The starting design is a 64-residue minibinder that lays two helices against its target, the Activator of Hsp90 ATPase homologue 1/2-like C-terminal domain-containing protein from Arenimonas malthae.

Target sequence: MGKEVVLAAAPARVFAALVEPAQLTAFWPFTAVESSGVVGGPIVFHGEVGGEAFTDHGVIEAFEPARHFRYRYWSTNHGTEDRPENRMVVDYRLQAEGEGCRLSVTHENLLDAGRVAMMGGVWDYLLGQLRSHVESASVG

Starting design: EPLSPKIQQLIEELREAAQETEDFQERNGNASSPEARKELRELQQAVMDKMHEIEKVMREERAQ

Here is the predicted structure of the unmutated complex.
């Protein structure tokens, strides 16, 4: 599935919000984020939904400041074994749009139609929270 | 491939909860008062609770 939004914040500011652990835990439902910040290196998200902890175990596939962030991952909440064919992909592409940013998000290999439909609503929510965070007068 | 009516309804409820959260944030800016911060947290929690409910129902339907 894919989403596209235009944010009233520069691409560099949007990129920082998407990759910095301290920012991610401030506006998204992660309790901790551990990132190598390099292609081929690990990225791990810890979170909690409905009182149940989850862990996303990922590898960074693209890390191009202000332009492109992509990772391939498996989550303890997917109900699958961690095998290559079960890993999902999140891909963020950023383009300058005036003084703002056009952000394109894809979330691939969601494995079933129910998860595709649910994640459509979840991404709308998550992108709304990102907007509030990056467009506020005080980020931080 | 078709989603059950129950899951479809729950996803619509998720979208409504998310919209209510966004509307609150637009009215209250950065949630600067303790009361506004508490209400925002409760609205965000309602979204998380709906996500959890949907996941439970999907697992139950898959197990049937």
């Amino acid at each position: 599935m894919g989403k596209e939004v235009v944010l009233a914040a520069a691409p560099a500011r949007v990129f920082a919000a998407l990759v910095e652990p301290a920012q991610l835990t401030a506006f998204w439902p992660f309790t901790a984020v551990e990132s190598s910040g390099v292609v081929g290196g690990p990225i791990v998200f810890h979170g909690e939904v409905g009182g149940e902890a989850f862990t996303d175990h990922g590898v960074i596939e693209a890390f191009e400041p202000a332009r492109h962030f992509r990772y391939r991952y498996w989550s303890t909440n997917h109900g699958t074994e961690d095998r290559p064919e079960n890993r999902m992909v999140v891909d963020y592409r950023l383009q300058a749009e005036g003084e703002g940013c056009r952000l394109s998000v894809t979330h691939e290999n969601l494995l079933d139609a129910g998860r595709v439909a649910m994640m459509g609503g979840v991404w709308d929510y998550l992108l709304g929270q990102l907007r509030s965070h990056v467009e506020s007068a005080s980020v931080g | 491939e078709p989603l059950s009516p129950k899951i479809q309804q729950l996803i619509e409820e998720l979208r409504e909860a998310a919209q209510e959260t966004e509307d609150f944030q637009e009215r209250n800016g950065n949630a600067s008062s303790p009361e506004a911060r508490k209400e925002l947290r409760e609205l965000q929690q309602a979204v998380m609770d709906k996500m959890h409910e949907i996941e439970k129902v999907m697992r139950e339907e898959r197990a049937q």

Both binder helices rest on the target helix carrying M118, G121, V122 and Y125, with hydrogen bonds to target Q129 toward one end. Helix 2 also reaches target P29 and the stretch from V49 to E52. Every structure and outcome here is a computer prediction, with no lab measurement behind it. Mutations are always in the binder, and each design is built on and compared with the best design so far.

## Design 1: positions 3 and 25

Q: Loop residue L3 grazes target A113, G114 and A117, while Q25 in helix 1 hydrogen-bonds to target Q129. What do L3->I and Q25->V do together?

A: They make a poorer predicted binder. I3 settles against target A113 and G114, but V25 only brushes target S132, and binder R62 comes near the like-charged target R115. Valine's inability to hydrogen-bond may matter, though neither mutation is tested alone.

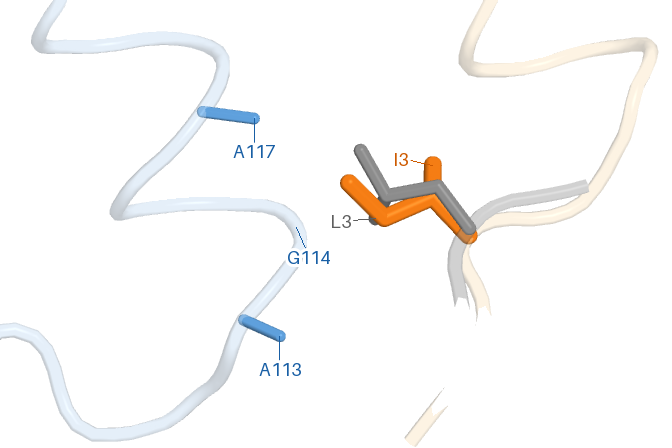
L3->I beside target A113, G114 and A117, with the old side chain gray, the new one orange and target residues blue. Dashes in these pictures mark polar contacts in a single prediction; the text counts only contacts that most of the models share.

## Design 2: positions 18 and 25

Q: In helix 1, A18 lies against target Y125 and Q25 bonds to target Q129. How do A18->R and Q25->R fare?

A: This is a far poorer predicted binder, with no reliable placement on the target. A long, charged side chain may be hard to bury beside target Y125, but either arginine could be responsible.

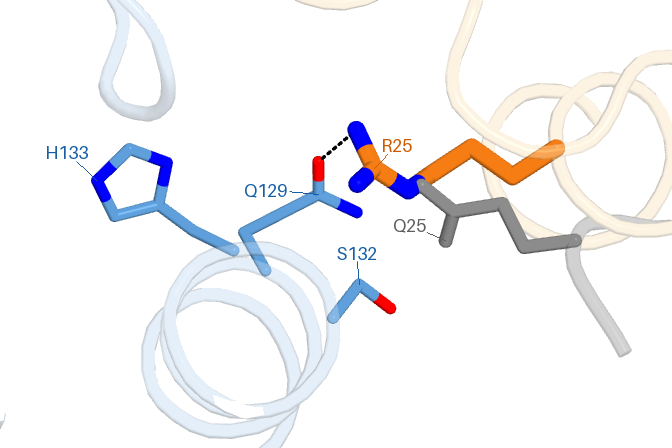
Q25->R with target Q129, S132 and H133.

## Design 3: position 18

Q: What happens when A18->F puts a ring where alanine meets target Y125?

A: Predicted binding is about the same, so alanine stays. F18 touches target G121, V122 and Y125, and binder L14 and H52 gain contacts. However, binder R15 loses its salt bridge to target D124, and binder M58 leaves target M118. The gains and losses may cancel.

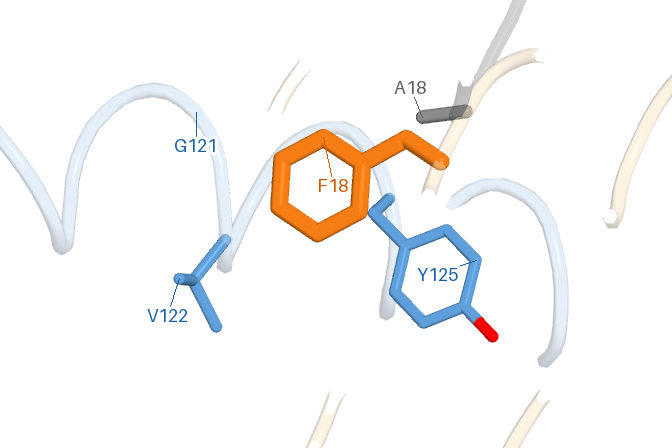
A18->F with target G121, V122 and Y125.

## Design 4: positions 47 and 58

Q: In helix 2, V47 rests on target Y125, and M58 on target G114, R115 and M118. What comes of V47->D with M58->L?

A: The pair gives a much poorer predicted binder that cannot be docked with confidence. Pressing a negative charge against an aromatic ring is plausibly costly, although this design cannot separate the two mutations.

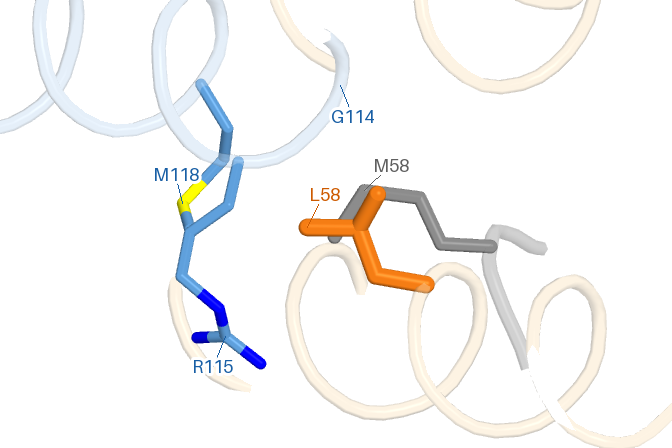
M58->L with target G114, R115 and M118.

## Design 5: position 44

Q: Q44 in helix 2 hydrogen-bonds to target Q129. What is the effect of Q44->M?

A: The result is a far poorer predicted binder. M44 lies against target W28 and P29 instead, and that nonpolar contact apparently cannot replace what the polar side chain provides.

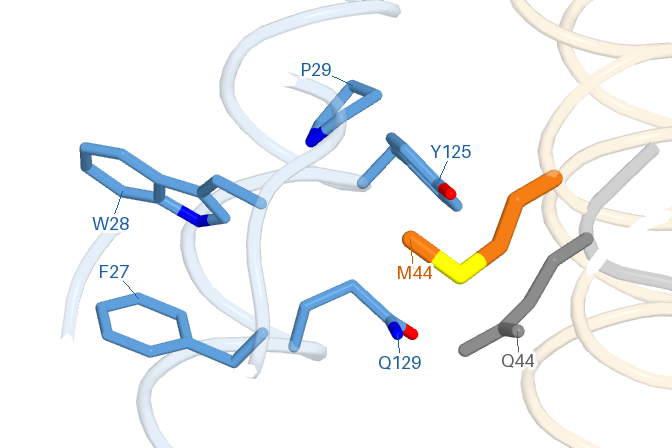
Q44->M with target F27, W28, P29, Y125 and Q129.

## Design 6: position 11

Q: I11 in helix 1 sits against target A117 and M118. Where does I11->F lead?

A: It leads to a much poorer predicted binder, whose position on the target is uncertain. Both side chains are hydrophobic, so shape is the likely issue: a rigid ring may not fit where isoleucine does.

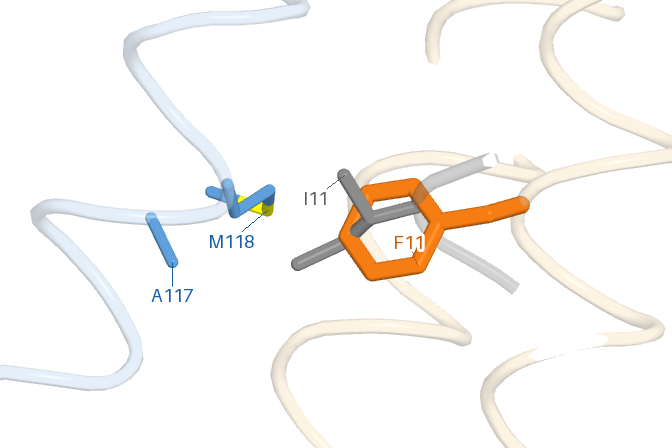
I11->F with target A117 and M118.

## Design 7: positions 3 and 55

Q: L3 skims target A113, G114 and A117, and E55 in helix 2 leans on target M118. What about L3->P with E55->V?

A: This is a better predicted binder and becomes the best design so far, carrying both mutations forward. P3 meets target A117, and V55 keeps the contact with target M118. Target E52 gains a hydrogen bond from binder H52 and a salt bridge from binder R59, while binder M58 slips off target M118. Valine may suit a methionine neighbor better than glutamate does, and proline may steady the loop, but the credit cannot be divided.

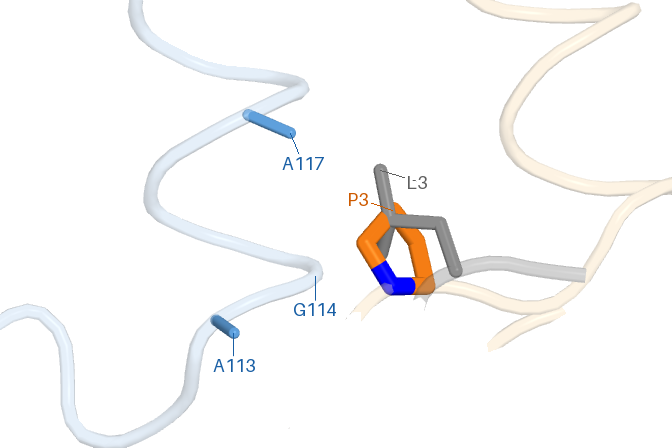
L3->P with target A113, G114 and A117.

## Design 8: position 58

Q: M58 now rests against target R115. What does M58->L do alone?

A: It is neither a better nor a poorer predicted binder, and methionine stays. L58 touches target G114 and R115, while binder M48 and M51 lose contact with target Y125, and binder Q25 loses a hydrogen bond to target S132. Leucine's tolerance here points to V47->D as the likelier problem in design 4, though the background differs.

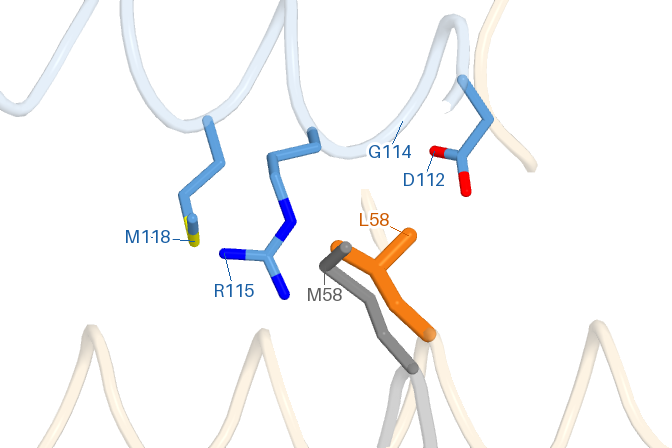
M58->L with target D112, G114, R115 and M118.

## Design 9: position 44

Q: Q44 still hydrogen-bonds to target Q129. How does Q44->R compare?

A: Arginine makes a better predicted binder, and this is now the best design so far. R44 keeps the bond to target Q129, and binder M58 returns to target M118. Binder Q25 loses its bond to target S132, and binder R59 its salt bridge to target E52. Arginine's reach and flat, hydrogen-bonding tip may fit better, but the contacts do not clearly explain the gain.

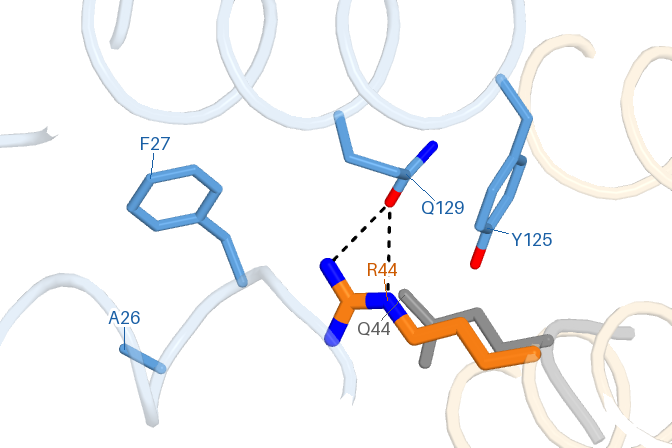
Q44->R with target A26, F27, Y125 and Q129.

## Design 10: positions 1 and 44

Q: E1, in the opening loop, just reaches target A113, and R44 bonds to target Q129. What follows from E1->F and R44->K?

A: A far poorer predicted binder emerges. F1 remains marginal and K44 still bonds to target Q129, although binder L14 loses touch with target V122. These small shifts do not account for the drop or single out either mutation. Keeping that hydrogen bond is evidently no guarantee.

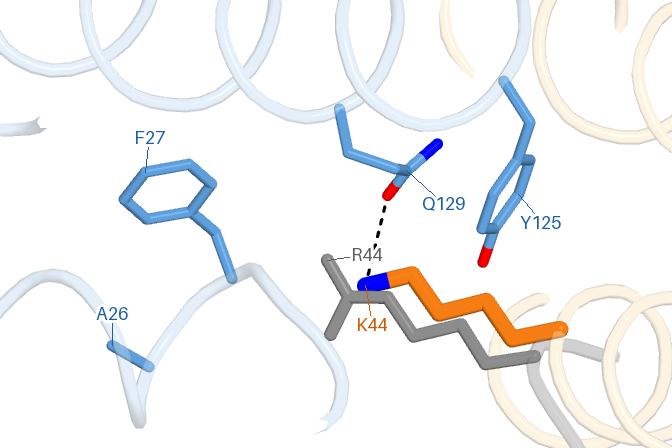
R44->K with target A26, F27, Y125 and Q129.

## Design 11: position 14

Q: L14 in helix 1 covers target G121 and V122. What does L14->H change?

A: The design becomes a much poorer predicted binder. H14 touches only target V122, and neighboring binder R15 loses its salt bridge to target D124. A polar ring probably fits this nonpolar patch less well than leucine.

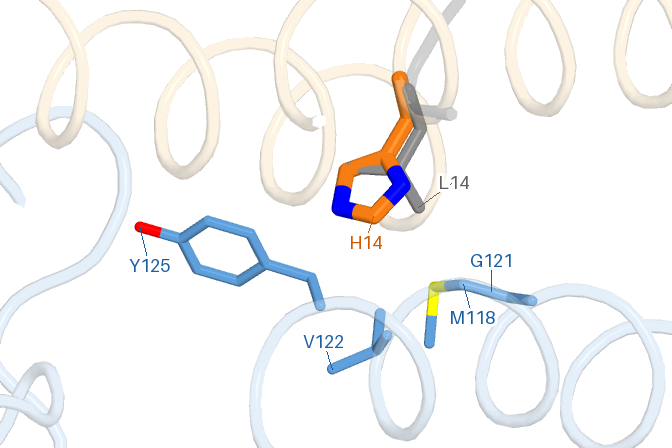
L14->H with target M118, G121, V122 and Y125.

## Design 12: position 15

Q: R15 in helix 1 lies against target G121 and forms a salt bridge with target D124, while sitting near the positive target K3. What happens with R15->E?

A: Reversing the charge yields a poorer predicted binder. E15 hardly reaches target G121, the salt bridge is gone, and binder L14 lifts off target G121 and V122. Attraction to target D124 seems to outweigh any repulsion from target K3.

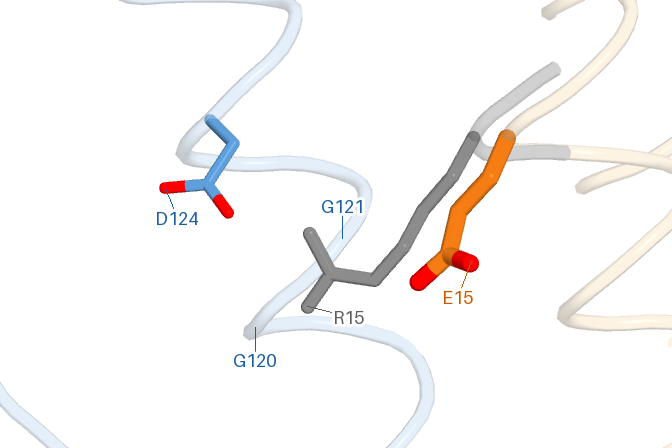
R15->E with target G120, G121 and D124.

## Design 13: positions 15 and 54

Q: R15 pairs with target D124, and I54 in helix 2 touches target M118. How does R15->E combine with I54->P?

A: Together they are a poorer predicted binder than the best design so far. The losses around binder positions 14 and 15 recur, and binder M48 leaves target Y125. P54 still meets target M118, and binder R59 reaches target G79. Proline can distort a helix, but R15->E could explain this outcome alone.

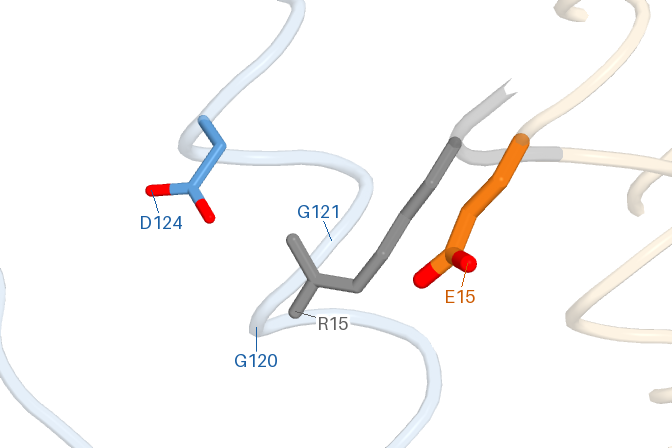
R15->E with target G120, G121 and D124.

## Design 14: position 52

Q: H52 in helix 2 touches target V49 and G50 and hydrogen-bonds to target E52. What does H52->F bring?

A: Predicted binding is essentially unchanged, and histidine remains. F52 contacts only target V49, while binder R44 gains a bond to the backbone of target A26 and binder M51 meets target M118. The hydrogen bond to target E52 looks dispensable.

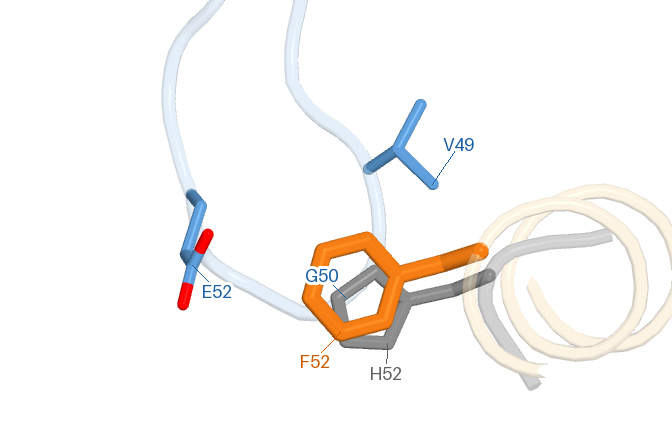
H52->F with target V49, G50 and E52.

## Design 15: position 44

Q: With R44 bonded to target Q129, what is the effect of R44->Y?

A: Tyrosine makes a far poorer predicted binder, with no dependable bound structure. Its stiff ring may be unable to place a polar group where glutamine and arginine can.

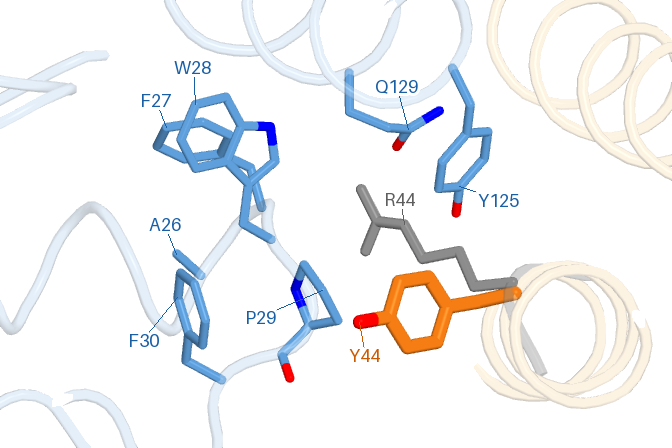
R44->Y with target A26, F27, W28, P29, F30, Y125 and Q129.

## Design 16: position 52

Q: H52 sits by target V49, G50 and E52. How does H52->K fare?

A: It is a comparable predicted binder, so histidine is kept. K52 forms a salt bridge with target E52 and a hydrogen bond to the backbone of target G50. Such bonds may add little where water can compete for them.

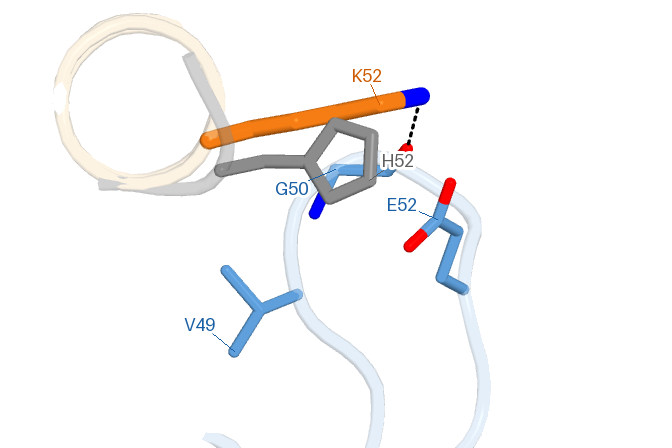
H52->K with target V49, G50 and E52.

## What this target wants

The best design overall is design 9, carrying L3->P, E55->V and Q44->R. It is a far better predicted binder than the start, and its interface is modelled with confidence.

Final design: EPPSPKIQQLIEELREAAQETEDFQERNGNASSPEARKELRELRQAVMDKMHEIVKVMREERAQ

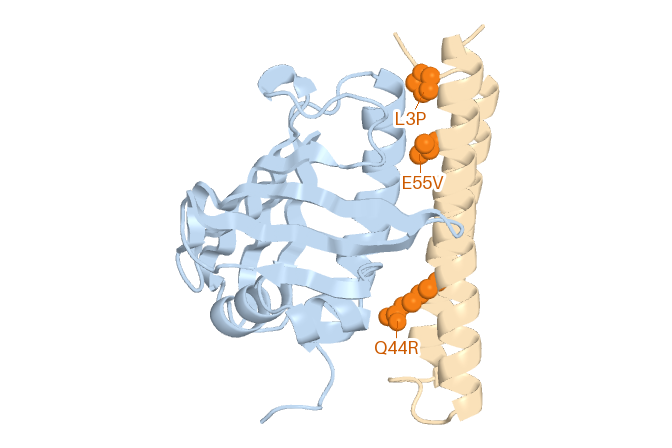
The final complex, with the target pale blue, the binder pale orange and side chains that differ from the start as orange spheres.

The predictions favor nonpolar cover along the target helix. Binder I11, I54, V55 and M58 surround target M118, binder L14 and M51 meet target V122, and binder A18, V47 and M48 lie against target Y125. Proline at binder position 3 and valine at 55 are favored as a pair.

Around that core, the predictions favor arginine at binder position 15, facing target D124, and at 44, bonding to target Q129. Binder Q25 shares that partner, though its contribution is never isolated. There is latitude at binder position 18 for phenylalanine, at 58 for leucine, and at 52 for phenylalanine or lysine, all without predicted gain.

In the binder, the predictions argue against phenylalanine at 11, histidine at 14, glutamate at 15, and methionine or tyrosine at 44. Charged side chains facing target Y125 also look risky, though that evidence comes only from paired mutations.